Interviewer: An arginine sits on a strand of profilin, an actin-binding protein, with acidic and aromatic residues nearby. That surface is our target, and the binder is an 89-residue miniprotein.

The target sequence is: MSQLHNLLLDSLLGTKHIDSAALIKLQEKSLCVTSPGFNIMPSDIQTLVNGFAKNPLQTRREGLYFKEKDYKCVRADDYSLYAKNGNTGVVVVKTRLHLLVATYVAGMYPSICVEATEKLGEYLRKKGN

The starting binder is: MLRRLKERIRRKAERAAEEDEEARDALEDFLFGIDLLINAEAGNRLENYSARFIRRDIRVVRILQRFIGDDDPDARELIRELERIEASL

Predicted structure:
């Protein structure tokens, strides 16, 4: 299973429109899989979990402080949180058991990052994850 | 059609967005969401697009209507097109 999780993250990075990606276990608030060099700290995981614990309007007003950078939340609902800072951004998708995180930087298309991340999120949901 | 309507609505909402935080948030949401749809259509990936996102786009346009006019023809045309796309998914 961990090899499959790594293969799924490679699919995201393989789009060439995702800079970093991670799979987080919601209940444990711990990393399951992460792309190389994506050094998510425990406080970052807590920030992402809290982004879904608040109602979406509150999340939009407060923004998202992630990896020492302030992102403006442009969309939020119970299953998805999209935030950006200029040409960089963070896409977070919630499933039953996980958070799926993907980032993009200048030169990458946010739409492809969102589509790939959401598609993987739907795959995980169909598997019960 | 989506790109033309996006630009016309953006122009109509700009002044409200400079003066009102709700209008600004709605305009930013609108521009981001419509660009996702435009890019999916241009890449022939619309069949993978989520109906949930279309419904969200519609709600955001209705929020913008409060600032640019409930009867704004561009907003009404865009909602009709979004509903058509949603029905095709």
């Amino acid at each position: 299973m961990s090899q499959l999780h790594n293969l799924l993250l490679d699919s995201l990075l393989g789009t060439k429109h995702i800079d970093s990606a991670a799979l987080i276990k919601l209940q444990e608030k711990s990393l399951c899989v992460t792309s190389p060099g994506f050094n998510i700290m425990p406080s970052d995981i807590q920030t992402l979990v809290n982004g879904f614990a608040k109602n979406p309007l509150q999340t939009r007003r407060e923004g998202l402080y992630f990896k020492e950078k302030d992102y403006k939340c442009v969309r939020a609902d119970d299953y998805s949180l999209y935030a950006k800072n200029g040409n960089t951004g963070v896409v977070v998708v919630k499933t039953r058991l996980h958070l799926l995180v993907a980032t993009y930087v200048a030169g990458m298309y946010p739409s492809i990052c969102v589509e790939a991340t959401e598609k993987l999120g739907e795959y995980l949901r169909k598997k019960g994850n | 059609m989506l790109r033309r309507l996006k630009e016309r609505i953006r122009r109509k909402a700009e002044r409200a967005a400079e003066e009102d935080e709700e209008a600004r948030d709605a305009l930013e949401d609108f521009l981001f969401g419509i660009d996702l749809l435009i890019n999916a259509e241009a890449g022939n990936r619309l069949e993978n697009y989520s109906a949930r996102f279309i419904r969200r786009d519609i709600r955001v346009v209705r929020i913008l209507q409060r600032f640019i006019g409930d009867d704004d023809p561009d907003a009404r045309e865009l909602i009709r097109e979004l509903e058509r796309i949603e029905a095709s998914l």

What kind of evidence do we have?

Designer: Every structure and outcome here is computed, and none is measured. Each variant mutates the best binder so far, the reference, and is compared with it. The starting design has no reliable placement on the target, so its contacts are unknown.

Interviewer: Does Phe32Ile, in the binder's second helix, hurt predicted binding?

Designer: Yes, it hurts. A branched side chain replaces the aromatic ring, but neither version docks convincingly, so contacts offer no explanation.

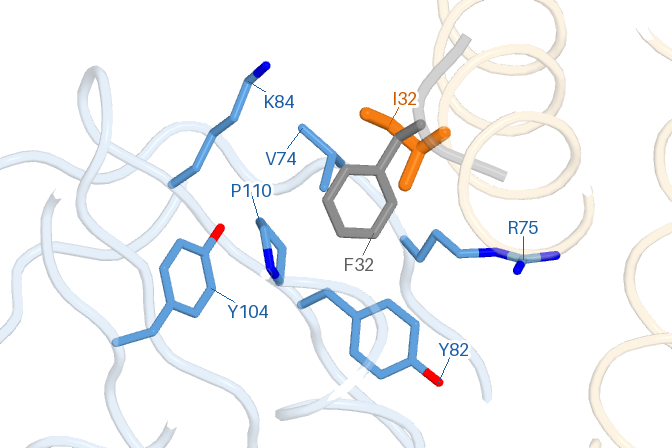
Phe32Ile near target Val74, Arg75, Tyr82 and Lys84, with the old side chain gray, the new one orange and target residues blue. Only one of the repeated predictions is pictured each time, with dashes for its possible hydrogen bonds; the text goes by what most predictions agree on, which may be fewer bonds.

Interviewer: Is Asp57Leu, in the third helix, predicted to strengthen or weaken binding?

Designer: To weaken it. A negative charge gives way to hydrocarbon, and the placement stays uncertain.

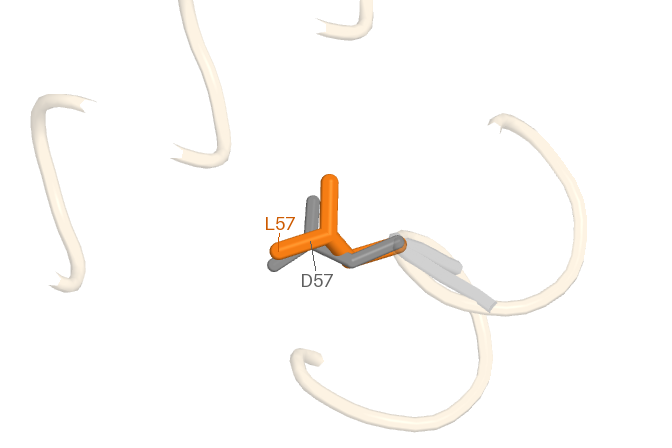
Asp57Leu, with the old binder overlaid on the new pose and no target residue near enough to draw.

Interviewer: Would Arg52His, in the same helix, make the modelled binding worse or better?

Designer: Worse. Histidine is shorter and mostly neutral, though there is no dependable interface to interpret.

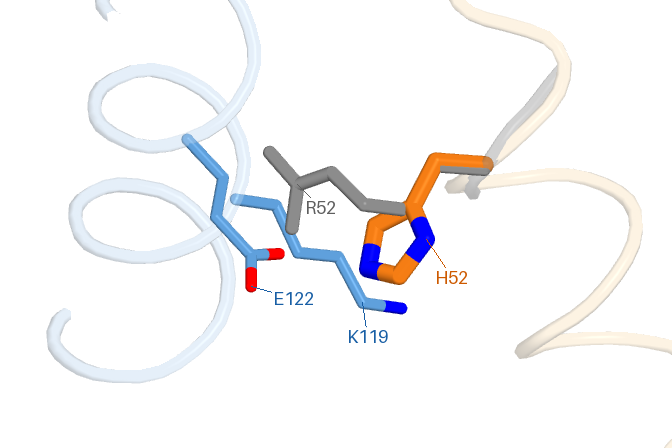
Arg52His near target Lys119 and Glu122, with the old binder overlaid on the new pose.

Interviewer: Is predicted binding lower or higher after Ala40Ser in the second helix together with Arg52Trp?

Designer: Lower. The pose is still unresolved, and the two effects cannot be separated.

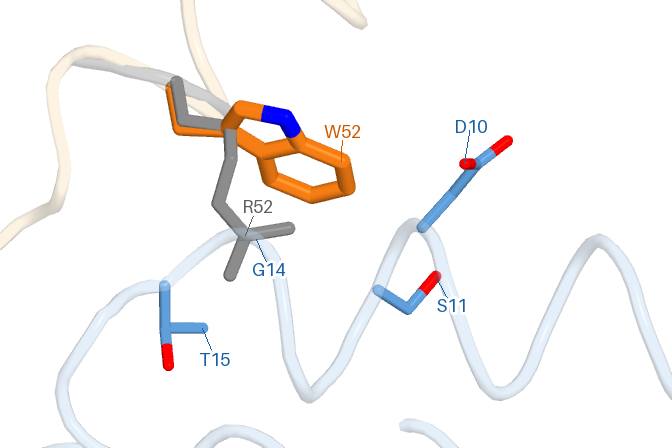
Arg52Trp near target Asp10, Ser11, Gly14 and Thr15, with the old binder overlaid on the new pose.

Interviewer: Can Arg45Lys, in the loop between those helices, out-bind the reference in the predictions?

Designer: No, it falls short despite keeping the charge. Without a trustworthy pose, the reason is unclear.

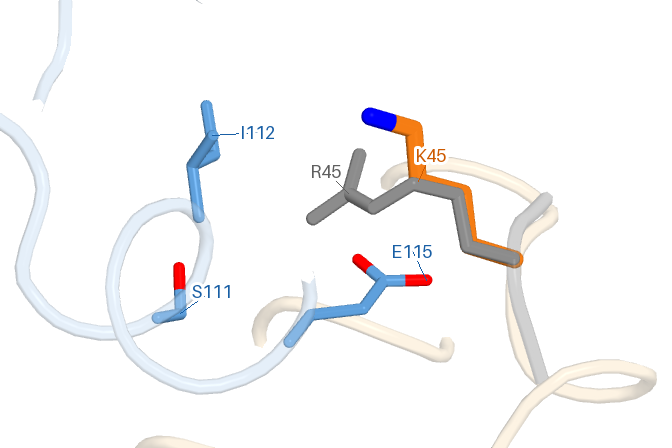
Arg45Lys near target Ser111, Ile112 and Glu115.

Interviewer: Does Asp25Pro, in the second helix, hurt predicted binding?

Designer: No, it is essentially unchanged. Proline often disrupts helices, but a tie between unplaced binders says little. The starting design remains the reference.

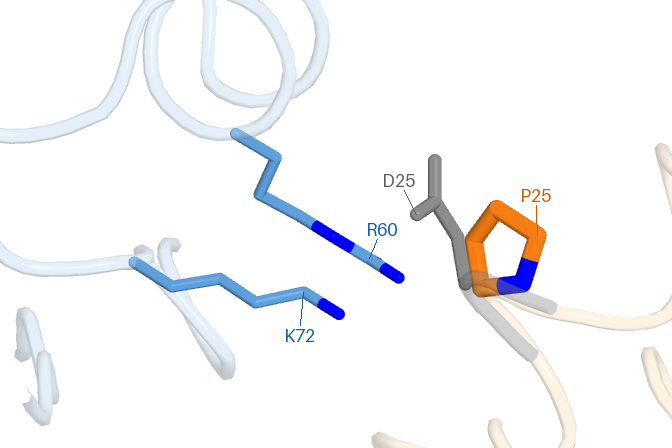
Asp25Pro near target Arg60 and Lys72.

Interviewer: Are Asn39Glu and Gly43Glu, both late in the second helix, predicted to strengthen or weaken binding?

Designer: To strengthen it greatly, and both are carried forward. The binder now has a defined pose. Its Glu39 lies against the target's Tyr109 and Ser111, hydrogen bonding to the serine's side chain and backbone, while its Glu43 grazes Tyr109. Ser111 sits at the start of a helix, where exposed backbone NH groups welcome a carboxylate. That may anchor the binder, although neither mutation is tested alone.

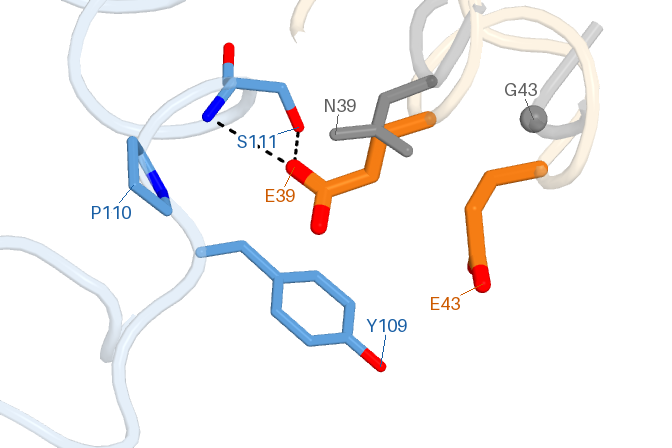
Asn39Glu and Gly43Glu near target Tyr109, Pro110 and Ser111.

Interviewer: The binder's Arg45 now hydrogen bonds to target Ser111, rests against Ile112 and Glu115, and forms a salt bridge with that glutamate. Would Arg45Gln make modelled binding worse or better?

Designer: Much worse, and the pose becomes unreliable. Glutamine cannot form the salt bridge. Since lysine also fared worse, albeit in an unplaced binder, arginine's reach and multiple hydrogen bond donors may matter alongside its charge.

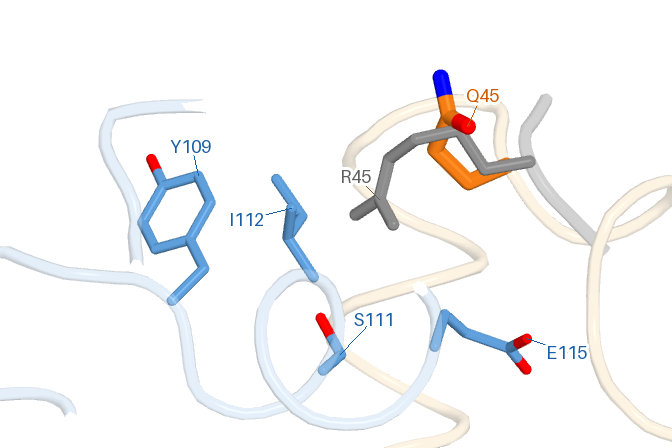
Arg45Gln near target Tyr109, Ser111, Ile112 and Glu115.

Interviewer: In the second helix, Asp29 meets the target's strand arginine, Arg75, through close contact, a salt bridge and a backbone hydrogen bond. Is predicted binding lower or higher after Asp29Ser?

Designer: Lower. Serine hydrogen bonds to target Arg75 and the Val74 backbone, but the charge pair is gone. The binder's Phe32 and Arg56 also lose contact with Arg75, and its Asp25 loses a salt bridge to target Arg60. Neutral hydrogen bonds seem a poor substitute for an acid here.

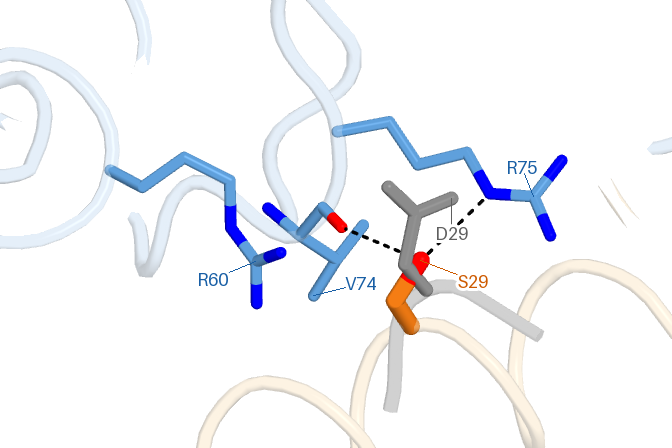
Asp29Ser near target Arg60, Val74 and Arg75.

Interviewer: The binder's Arg52 lies against target Tyr79 and pairs with Glu118 and Glu122, though it is close to the positive Arg125. Can Arg52Asn out-bind the reference in the predictions?

Designer: No, it falls short. Asparagine only brushes target Glu122 and Arg125. The binder's Arg56 picks up target Glu118 and Ser80, but its Phe32 slips from Arg75 and Lys84. A long cation probably gains more from this acidic patch than the repulsion costs, consistent with the histidine and tryptophan variants.

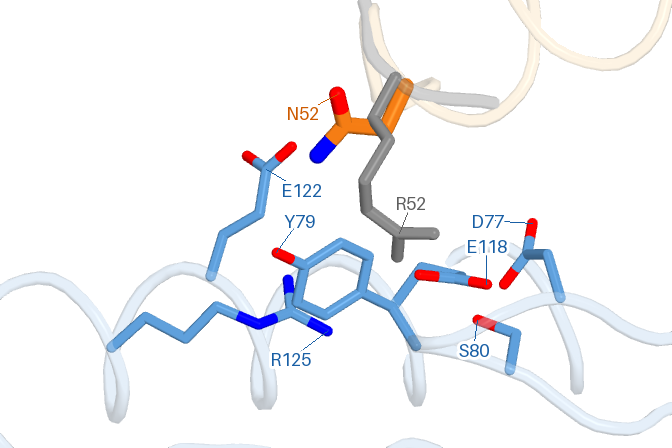
Arg52Asn near target Tyr79, Glu118, Glu122 and Arg125.

Interviewer: Tyr49, in the binder's loop, leans on target Glu115 and hydrogen bonds to the Ser111 backbone. Does Tyr49Phe hurt predicted binding?

Designer: No, it helps, and this variant becomes the reference. The ring stays against Glu115 without the hydrogen bond. The binder's Phe53 gains contact with target Arg75, while its Arg56 loses a salt bridge to Asp77. Perhaps the hydroxyl did not repay the cost of shedding its water, but the contacts do not settle that.

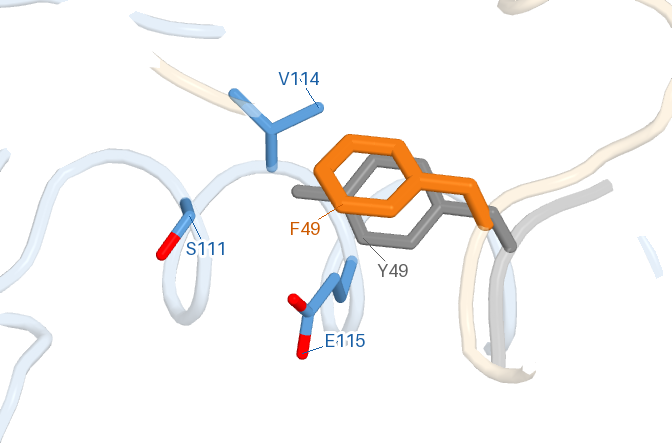
Tyr49Phe near target Ser111, Val114 and Glu115.

Interviewer: The binder's Phe32 nestles among target Val74, Arg75, Tyr82 and Lys84, and its loop residue Asn48 touches and hydrogen bonds to Glu115. Is Phe32Glu with Asn48Trp predicted to strengthen or weaken binding?

Designer: To weaken it sharply. The glutamate keeps target Val74 and Arg75 and pairs with Lys84, but leaves Tyr82. The tryptophan still touches target Glu115, trading that hydrogen bond for a backbone one with Lys119. A charge may suit this partly nonpolar patch poorly, though either mutation could be responsible.

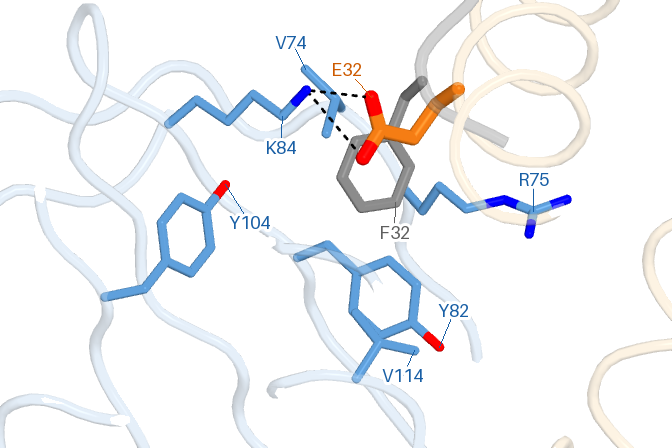
Phe32Glu near target Val74, Arg75, Tyr82 and Lys84.

Interviewer: From those same contacts, would Phe32His with Asn48Tyr make modelled binding worse or better?

Designer: Much worse. Histidine reaches only target Val74 and Tyr82, and tyrosine touches Glu115 without hydrogen bonding. Both pairs remove the phenyl ring and the asparagine, so the blame stays shared. The earlier isoleucine result hints that the ring matters in itself.

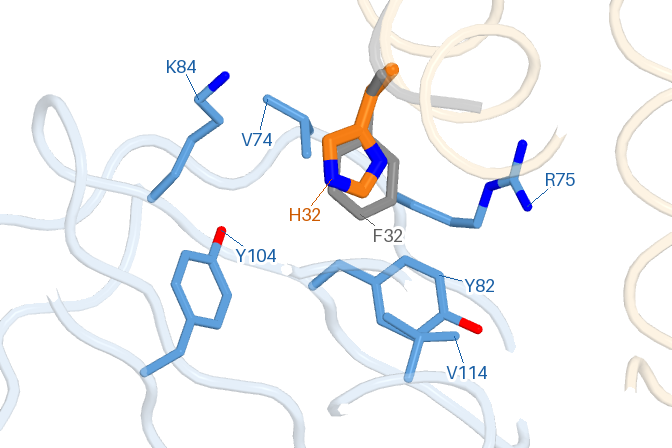
Phe32His near target Val74, Arg75, Tyr82 and Lys84.

Interviewer: Leu36, in the second helix, covers target Pro110, Ser111 and Val114. Is predicted binding lower or higher after Leu36Met?

Designer: Neither; it is essentially the same, so leucine stays. Methionine touches the same residues, suggesting that either medium-sized hydrophobe fits.

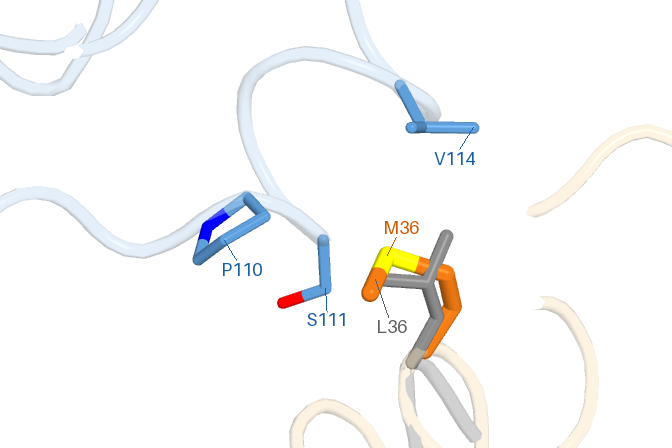
Leu36Met near target Pro110, Ser111 and Val114.

Interviewer: The binder's Phe49 rests on target Glu115. Its Arg56, in the third helix, lies against target Arg75 and hydrogen bonds to the Ala76 backbone, with like charges from Arg60 and Arg75 nearby. Can Phe49Leu with Arg56Leu out-bind the reference in the predictions?

Designer: No, it ties, and neither is kept. Leu49 still meets target Glu115, and Leu56 contacts Arg75 and Asp77. Relief from repulsion may offset lost hydrogen bonds, including the one from binder Asn48 to Glu115, but the paired change leaves that open.

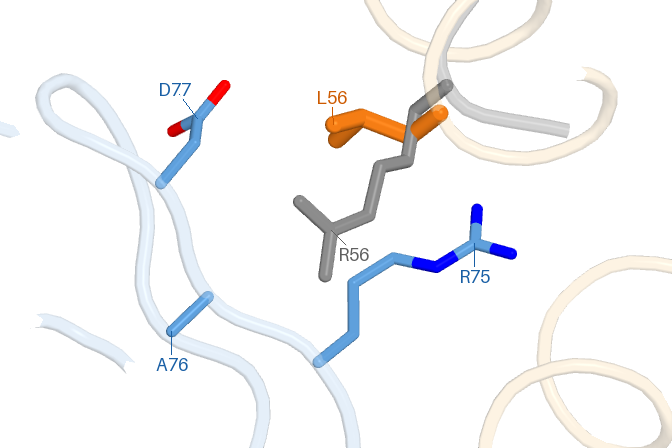
Arg56Leu near target Arg75, Ala76 and Asp77.

Interviewer: The binder's Glu39 holds target Ser111 and touches Tyr109, while its Ala40 only skims Ser111 and Glu115. Does Glu39Arg with Ala40Tyr hurt predicted binding?

Designer: Yes, severely, and no dependable pose remains. Arginine cannot accept the hydrogen bonds that glutamate does, and tyrosine may crowd the interface. Either could account for the loss.

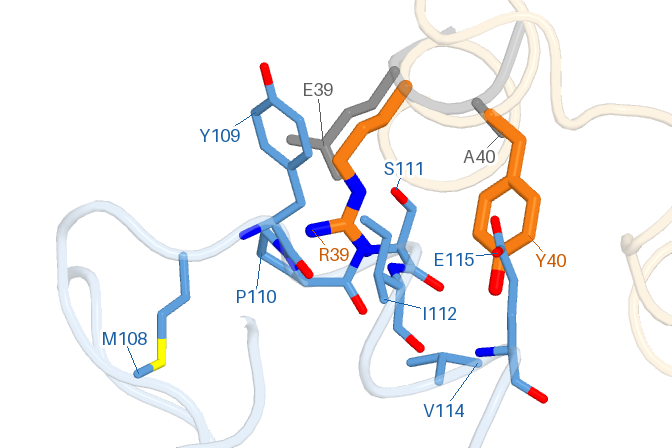
Glu39Arg and Ala40Tyr overlaid on the earlier pose, near target Tyr109, Ser111, Ile112 and Glu115.

Interviewer: The binder's Asp29 now forms salt bridges with target Arg60 and Arg75 and keeps its backbone hydrogen bond. Is Asp29Ile predicted to strengthen or weaken binding?

Designer: To weaken it greatly. The binder adopts another pose, with isoleucine against target Leu4 and Leu7. Together with the serine result, this suggests that the acid helps hold the helix at the basic patch.

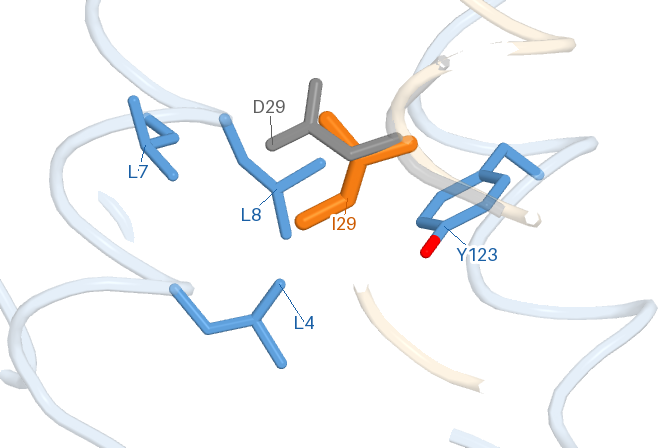
Asp29Ile near target Leu4, Leu7, Leu8 and Tyr123, with the old binder overlaid on the new pose.

Interviewer: Ser50, in the binder's loop, makes no lasting contact. Would Ser50Thr make modelled binding worse or better?

Designer: Better, and it joins the reference. Threonine settles against target Glu118, Lys119 and Glu122, although binder Phe53 loses contact with Arg75. The added methyl group probably fills space beside the hydrocarbon stems of those charged side chains.

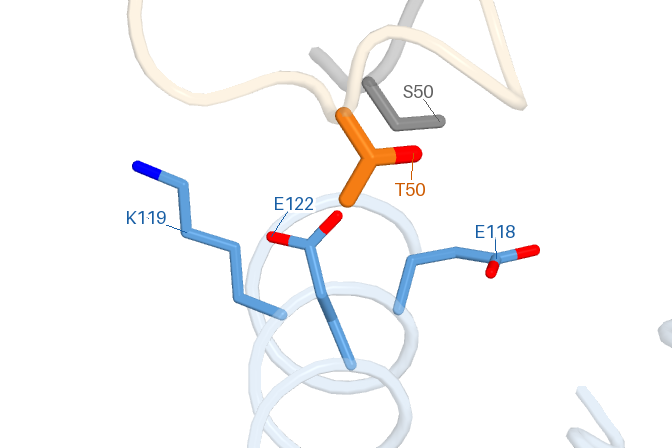
Ser50Thr near target Glu118, Lys119 and Glu122.

Interviewer: In the third helix, Ala51 has no stable partner, and Asp57 forms a salt bridge with target Arg75. Is predicted binding lower or higher after Ala51Ser with Asp57Ala?

Designer: Much lower. The pose changes, and neither new residue keeps a target contact. The missing salt bridge is a plausible cause, and Asp57Leu also fared worse, but the serine may contribute.

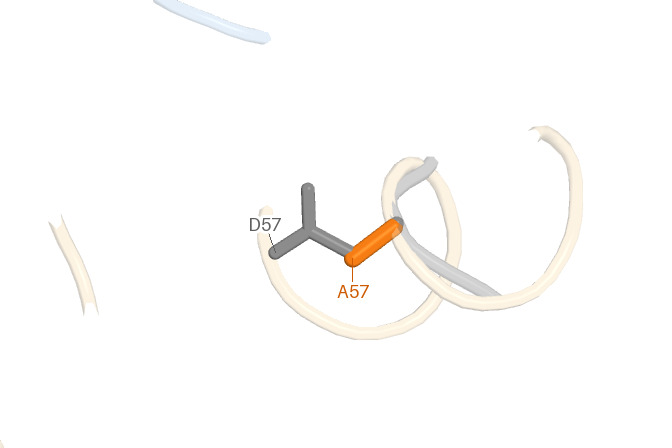
Asp57Ala, with the old binder overlaid on the new pose and no target residue near enough to draw.

Interviewer: Which design comes out best overall?

Designer: The one carrying Asn39Glu, Gly43Glu, Tyr49Phe and Ser50Thr. It has a confidently modelled interface and is predicted to bind far better than the start.

Its sequence is: MLRRLKERIRRKAERAAEEDEEARDALEDFLFGIDLLIEAEAENRLENFTARFIRRDIRVVRILQRFIGDDDPDARELIRELERIEASL

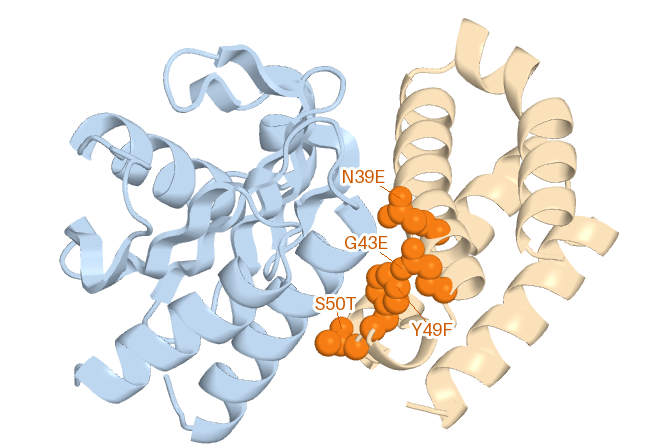
The final complex, with the target pale blue, the binder pale orange and side chains that differ from the start as orange spheres.

Interviewer: So what does this target want from a binder?

Designer: The predictions favor charges matched to each patch, around a nonpolar center. Acids at binder positions 29 and 57 face target Arg75, and those at 21, 25 and 28 extend along Arg60, Arg61 and Lys72, though their value is not established. Glutamates at binder 39 and 43, supported as a pair, meet target Ser111 and Tyr109. Arginines at binder 45 and 52 answer target Glu115 and Asp77 with Glu118, respectively.

In the center, they favor phenylalanine at binder 32 over target Val74 and Tyr82, with binder Phe53 alongside and leucine or methionine at 36. In the loop, they prefer phenylalanine to tyrosine at 49 and threonine to serine at 50. They argue against removing the charges at 29, 45, 52 or 57 and, less certainly because those mutations came in pairs, against polar replacements at 32, charge reversal at 39 and bulky aromatics at 40 or 48.